A nanobody series against a Bacillaceae spore coat protein

The target is a spore coat protein from Bacillaceae, possibly a single domain of it.

Target sequence: MERLPAIDLGLMSEHLAAHEGELCKLNMYFAIANSSQLKNILKLQSNVMYAHVLVMLALINPYHQQPVKLPSMDNTHSDQNVKHSTATKNDKWIATEAHTSAKSMANDNFISALMMQDQHVRDIHVEMALQQLKIQENYEDFLKNMGWTFVPYTTSEEQLNTYYHFQQLFNR

Starting nanobody: QLQLVESGGGLVQAGGSLRLSCTASGSSDIMGWFRQGPGKEREFVAYILLLIPFTYYADSVKGRFTISRDNAKNTLYLQMNSLKSEDTAVYYCAAAEIIPLRKKVWGKGTRVTVSS

Predicted starting complex, target first:
Amino acid sequence: MERLPAIDLGLMSEHLAAHEGELCKLNMYFAIANSSQLKNILKLQSNVMYAHVLVMLALINPYHQQPVKLPSMDNTHSDQNVKHSTATKNDKWIATEAHTSAKSMANDNFISALMMQDQHVRDIHVEMALQQLKIQENYEDFLKNMGWTFVPYTTSEEQLNTYYHFQQLFNR
Amino acid sequence: QLQLVESGGGLVQAGGSLRLSCTASGSSDIMGWFRQGPGKEREFVAYILLLIPFTYYADSVKGRFTISRDNAKNTLYLQMNSLKSEDTAVYYCAAAEIIPLRKKVWGKGTRVTVSS
């Protein structure tokens, strides 16, 4: 019988509640999104987050004796050679909101990992944070491909000035 | 509508092995096995998430049973090793979608009898 630190249980309780809300939201987004590429990201995130729920429930169960691991995203289905449907007005705001919420969830998982006292529970939440990072990258790529994000670049001169300033500071 | 057809049940001696199959007529996000022993309620055995591979087992079968999926054949397997008399049950395949959210679909079941 394994007991958890109280903070680990409390943080996972908050994350489980957040996952319930997010899964409901993603289901609604999936119903109204038009782009097949966006729908694929919504499906990926929903499946990843469902796995997060299952893993957290296993960590909380005091009678669970099997080692708990978070599944890898490396072999998930990706958007390969699939024809893309035309994006609609809903796709922009859905992708924008889902991108922001995935970033927020990544941050929340990492902050919780910093507070957790059980090493295995902490390591799992770091992995959850990194999975949400990958998900938010998929939304970011979609937004960029659609021309729905602005990414200005600096100049080589500005980069070089910054380089020399700190190079001199640390090397004398 | 999604349909699930189980096969592979039968009579086997204690300590033996058996592989159950479940062929699905369509896609799903999660598939699993449940069982109902004589005079008992249906209980969870194992499940697998299909898009992002994750397996989970009931404590009573861990280390003895292995769940797997052949995506090309749309077929779920349950490899049952080191069978015990308490594994005697009707085994049901189940499937669900996480998105869009839909209620669970069940197969008709396949009977497994483990003799001592």
């Amino acid at each position: 019988m394994e007991r958890l630190p109280a903070i680990d249980l409390g943080l996972m309780s908050e994350h489980l509640a957040a996952h319930e809300g997010e899964l409901c939201k993603l289901n609604m987004y999936f119903a109204i999104a038009n782009s097949s590429q966006l729908k694929n990201i919504l499906k990926l995130q929903s499946n990843v987050m469902y796995a997060h729920v299952l893993v957290m429930l296993a960590l909380i169960n005091p009678y669970h004796q099997q080692p708990v691991k978070l599944p890898s995203m490396d072999n998930t289905h990706s958007d390969q050679n699939v024809k893309h449907s035309t994006a609609t007005k809903n796709d922009k705001w859905i992708a924008t909101e889902a991108h922001t919420s995935a970033k927020s969830m990544a941050n929340d998982n990492f902050i919780s990992a910093l507070m957790m006292q059980d090493q295995h529970v902490r390591d799992i939440h770091v992995e959850m944070a990194l999975q949400q990072l990958k998900i938010q990258e998929n939304y970011e790529d979609f937004l960029k491909n659609m021309g729905w994000t602005f990414v200005p670049y600096t100049t080589s001169e500005e980069q070089l000035n910054t380089y020399y300033h700190f190079q001199q500071l640390f090397n004398r | 509508q999604l349909q699930l057809v189980e096969s592979g049940g039968g009579l086997v001696q204690a300590g033996g092995s058996l592989r159950l199959s479940c062929t699905a007529s369509g896609s799903s996000d999660i598939m699993g096995w449940f069982r109902q022993g004589p005079g008992k309620e249906r209980e969870f055995v194992a499940y697998i998430l299909l898009l992002i591979p994750f397996t989970y087992y009931a404590d009573s079968v861990k280390g003895r049973f292995t769940i797997s999926r052949d995506n090309a054949k749309n077929t779920l397997y349950l490899q049952m090793n080191s069978l015990k008399s308490e594994d005697t049950a009707v085994y049901y395949c189940a499937a669900a979608e996480i998105i869009p959210l839909r209620k669970k679909v069940w197969g008709k079941g396949t009977r497994v009898t483990v003799s001592s």

All structures here are computed, so every effect on binding is a prediction rather than a measurement.

The nanobody variant I98->V + P100->G scores level with the starting design, which remains the parent sequence. Valine, though shorter, keeps isoleucine's contacts with target S46, N47 and Y50. Glycine trades proline's packing against target F30 for a backbone hydrogen bond to N27, perhaps an even exchange.

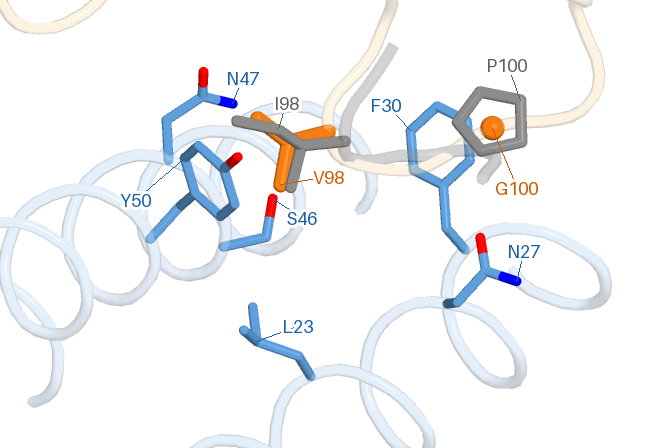
I98->V + P100->G near target N27, F30 and Y50, with old side chains gray, new ones orange and target residues blue. Each close-up shows one of several predicted models, with close polar atoms joined by dashes; only those that persist from model to model count as bonds in the text.

With L49->V + Y56->D, the modelled interaction gets weaker. In the parent sequence, L49 touches target A51, while Y56 lies against target A58 and hydrogen-bonds to H64. The variant has no reliable pose, but its shorter side chains may not reach these partners.

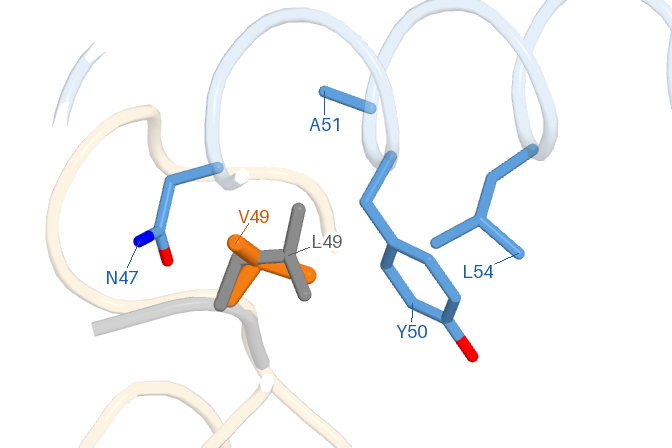
L49->V beside target N47, Y50, A51 and L54.

D29->F + Y47->D brings a predicted loss. Phenylalanine cannot reproduce aspartate's salt bridge to target K43, and the other substitution puts a charge where a ring meets target L54. Either mismatch could contribute, although the new geometry is uncertain.

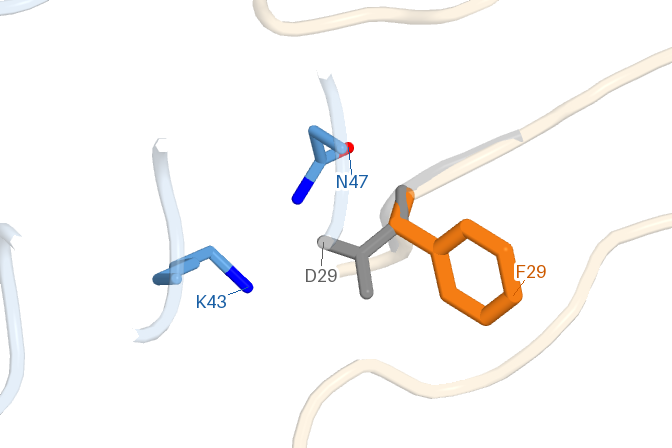
D29->F near target K43 and N47, with the variant superimposed on the parent pose.

The variant F54->E + P100->I scores below the parent sequence. Binder F54 ordinarily rests on target L54, V55 and P71, and binder P100 on target F30. No dependable pose emerges, but that nonpolar patch around target V55 probably suits a carboxylate poorly.

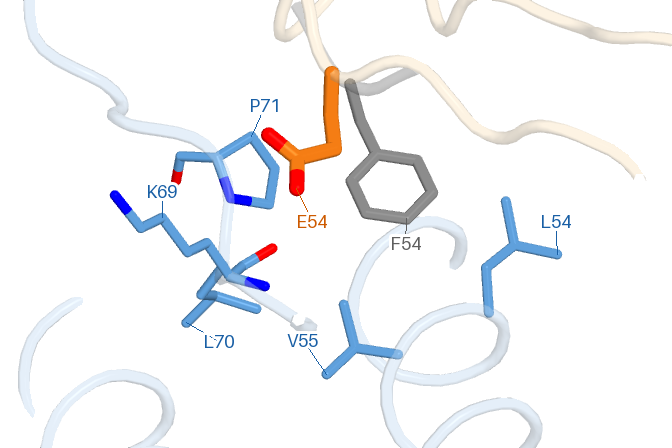
F54->E overlaid on the parent pose, near target L54, V55 and P71.

D29->Q + I99->L is predicted to destabilize the complex. Glutamine removes the charge that pairs with target K43, while leucine shifts the branch point of a side chain fitted among target L26, N27, F30, K43 and S46. With the variant's placement unresolved, either charge or shape could be responsible.

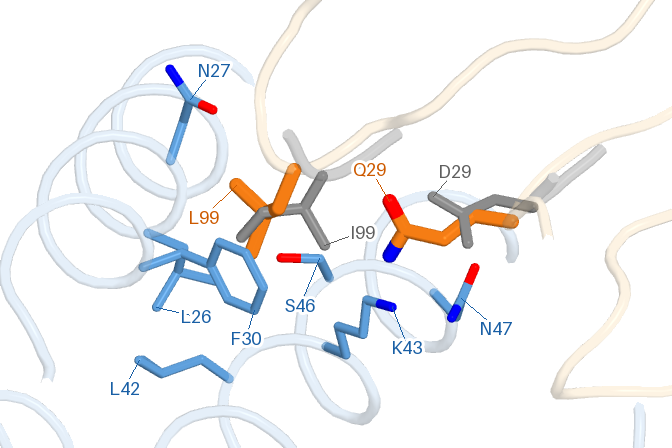
D29->Q + I99->L among target L26, F30, K43 and N47.

Combining Y56->D + I99->L weakens the modelled interaction. The ring facing target A58 and H64 disappears, and the side chain facing target F30 changes shape. The new contacts cannot be assigned, and neither substitution is tested alone.

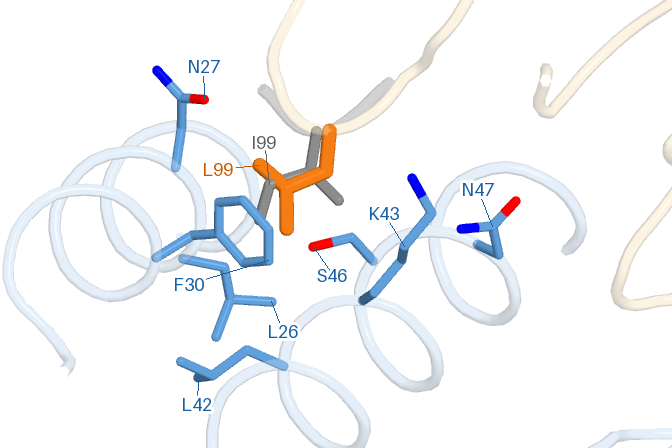
I99->L beside target L26, N27, F30 and S46.

For D29->S + L51->V, the result is a predicted loss. Serine gives up the charge opposite target K43, and valine shortens a side chain that lies along target K43, L44 and N47. Poorer coverage of this helix is plausible, though the pose is uncertain.

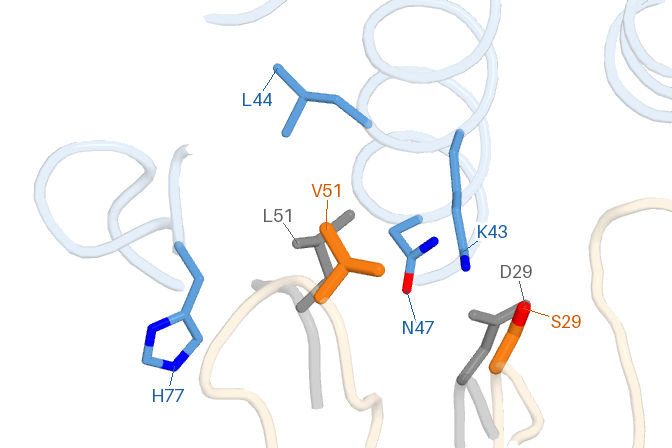
D29->S + L51->V near target K43, L44 and N47.

With P53->D + P100->D, the modelled interaction gets stronger, and this variant becomes the parent sequence. Binder P53 only grazes target P71 and S72, and binder P100 touches target F30; neither aspartate holds a steady contact. Elsewhere, binder I30 gains packing against target Y50 and binder L49 against target N47, while binder Y56 loses its hydrogen bond to target H64. Replacing rigid prolines may let the loops settle differently, but direct contacts do not explain the gain.

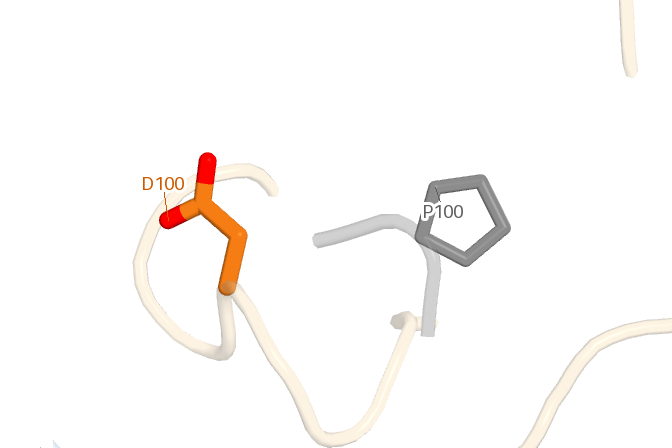
P100->D with the earlier binder superimposed on the new pose and no target residue close enough to draw.

I52->Q + F54->W produces a large predicted loss. In the parent sequence, I52 meets target N47, V48 and P71, while F54 nestles among target A51, L54, V55, L70 and P71. The variant cannot be placed confidently; this mostly nonpolar surface between helix and loop may reject glutamine's polarity, tryptophan's bulk or both.

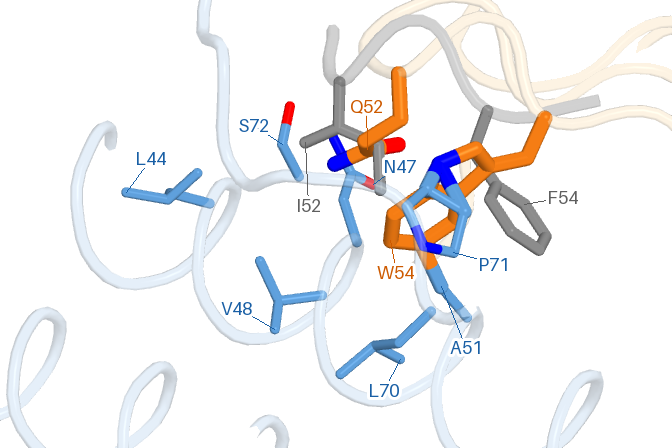
I52->Q + F54->W near target V48, A51, L70 and P71.

Y56->V + I99->W leaves the modelled interaction essentially unchanged and is not carried forward. Valine retains little of tyrosine's contact with target L54. Tryptophan lacks isoleucine's backbone hydrogen bond to target N27, but extends its packing from target N27 and F30 to K43 and S46. These effects may cancel.

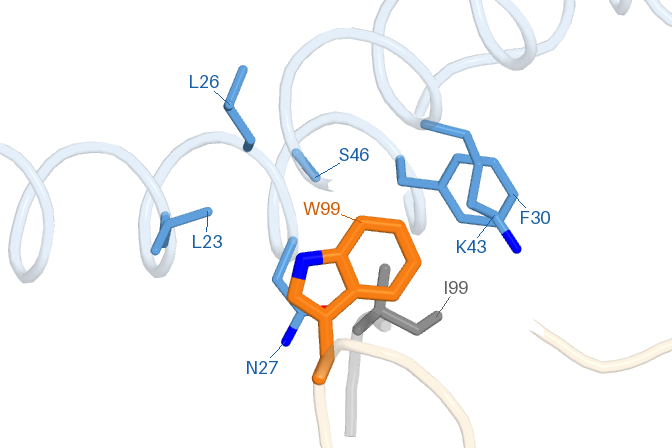
I99->W beside target N27, F30, K43 and S46.

The variant L49->Y + I52->Q scores far below the parent sequence. A bulky ring replaces the leucine against target N47 and Y50, and an amide replaces the isoleucine against target V48 and P71. No reliable pose results. Two large losses sharing I52->Q cast suspicion on it without isolating it.

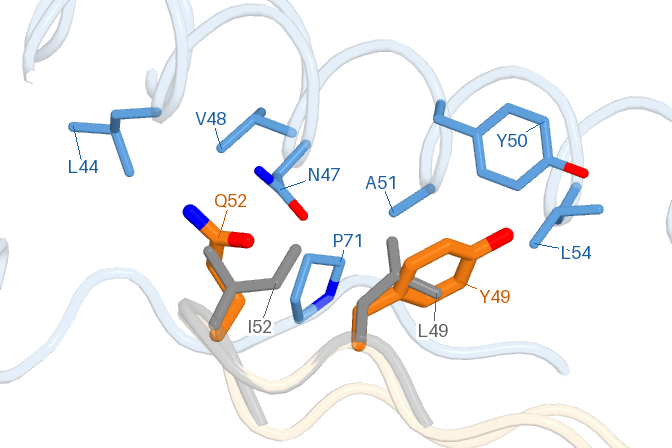
L49->Y + I52->Q overlaid on the parent pose, near target N47, V48, Y50 and P71.

I98->V + L101->I is predicted to stabilize the complex, and both substitutions enter the parent sequence. Valine keeps contact with target N47 and Y50 but not S46, while residue 101 stays against target Y50. Between them, binder I99 gains packing on target L26 and S46, and binder D29 exchanges its salt bridge to target K43 for a hydrogen bond to N47. The small shape changes may seat the loop better.

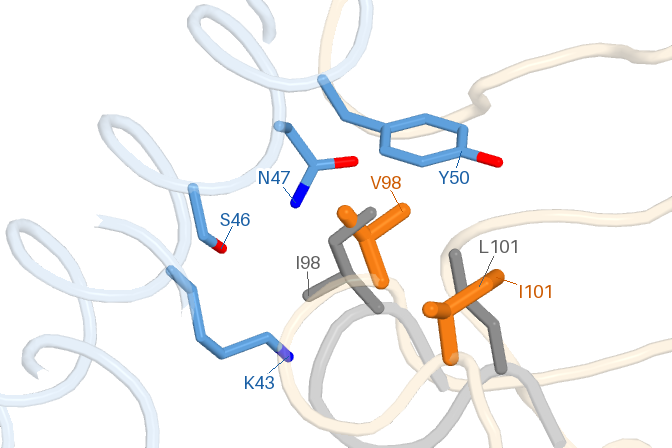
I98->V + L101->I near target S46, N47 and Y50.

With I30->L + D100->G, the modelled interaction gets much weaker. Leucine preserves packing on target Y50. Glycine makes a backbone hydrogen bond to target N27, which aspartate only brushes, but binder I99 loses its own bond to that residue. Binder E97 also loses its salt bridge to target K43, and binder Y56 its hydrogen bond to the backbone of target L54.

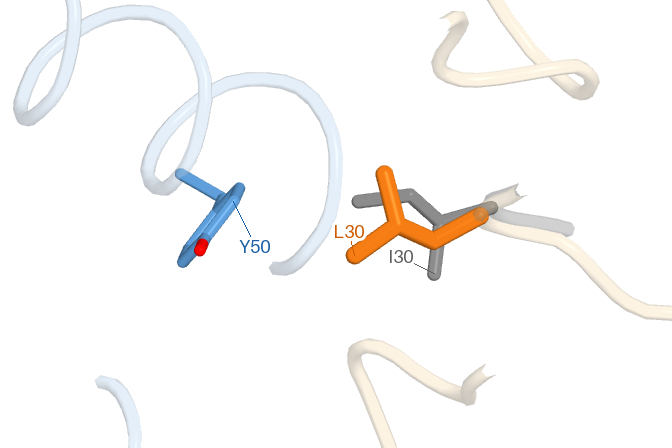
I30->L beside target Y50.

I30->L + R102->S gives a predicted gain and becomes the parent sequence. Residue 30 still meets target Y50, neither arginine nor serine at 102 holds a steady contact, and binder I99 adds packing against target L42. These contacts explain little. The contrast with the preceding variant suggests a cost from D100->G, a benefit from R102->S or both; glycine at 100 is tolerated in the first variant, so any cost probably depends on context.

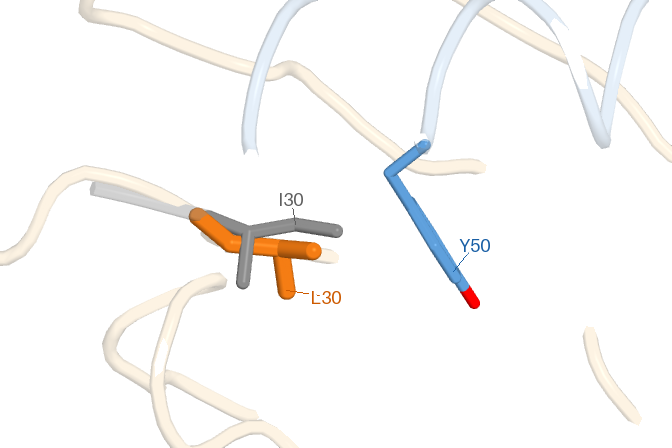
I30->L next to target Y50.

V98->A + D100->N scores below the parent sequence. Valine here spans target S46, N47 and Y50, whereas alanine reaches only N47. Asparagine touches target N27 without the hydrogen bond that aspartate now makes. Binder L30 also leaves target Y50, and binder I99 loses its backbone bond to target N27, suggesting a looser fit overall.

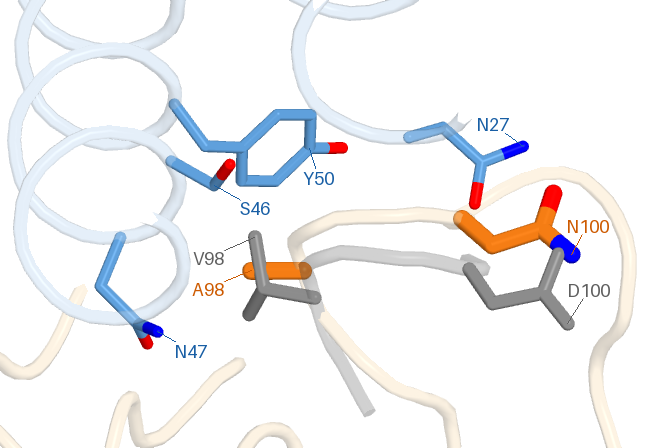
V98->A + D100->N near target N27, S46, N47 and Y50.

Y47->F + Y56->T is predicted to destabilize the complex greatly. The ring at binder position 47 moves from target Y50 to L54. Threonine scarcely reaches target L54, where tyrosine supplies both packing and a hydrogen bond to the backbone. Binder D59 also loses its hydrogen bonds to target N61 and H64. Since Y56->V is tolerated alongside I99->W, losing that ring may not be the whole explanation.

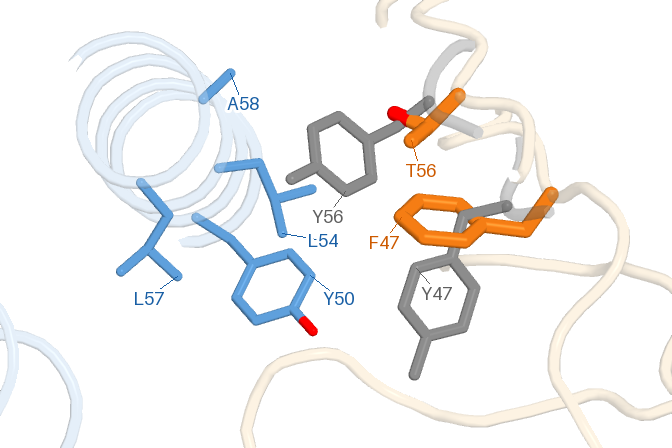
Y47->F + Y56->T near target Y50, L54, L57 and A58.

The best design carries I30->L + P53->D + I98->V + P100->D + L101->I + R102->S. It scores far above the starting design, with moderate confidence in its predicted interface.

Final sequence: QLQLVESGGGLVQAGGSLRLSCTASGSSDLMGWFRQGPGKEREFVAYILLLIDFTYYADSVKGRFTISRDNAKNTLYLQMNSLKSEDTAVYYCAAAEVIDISKKVWGKGTRVTVSS

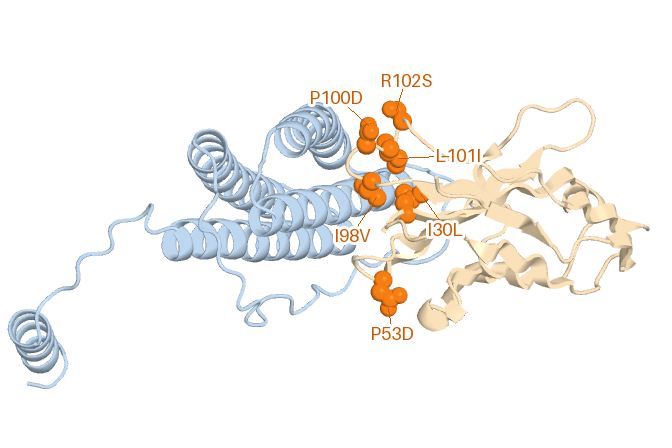
The final complex, with the target pale blue, the binder pale orange and side chains that differ from the start as orange spheres.

The predictions favor a binder that covers the target's helical surface with closely fitted nonpolar side chains. Binder L30, Y47, L49, V98 and I101 gather around target Y50, and binder L51 lies along target K43, L44 and N47. Aliphatic I52 and aromatic F54 on the binder bridge from target V48 and V55 to the loop at P71. Position 99 suits a sizeable hydrophobe facing target F30, either isoleucine or, in one pairing, tryptophan. Polar binder residues complete the interface: D29 pairs with target N47, E97 with target K43, D100 with target N27, Y56 with the backbone of target L54, and D59 with target N61 and H64.

Because all substitutions come in pairs, individual preferences remain inferences. The predictions favor aspartates over prolines at binder positions 53 and 100, taken together. They disfavor variants that put acidic residues in place of the aromatics at 47, 54 or 56, make position 52 polar, shrink position 98 to alanine, or replace the tyrosines at 47 and 56 together.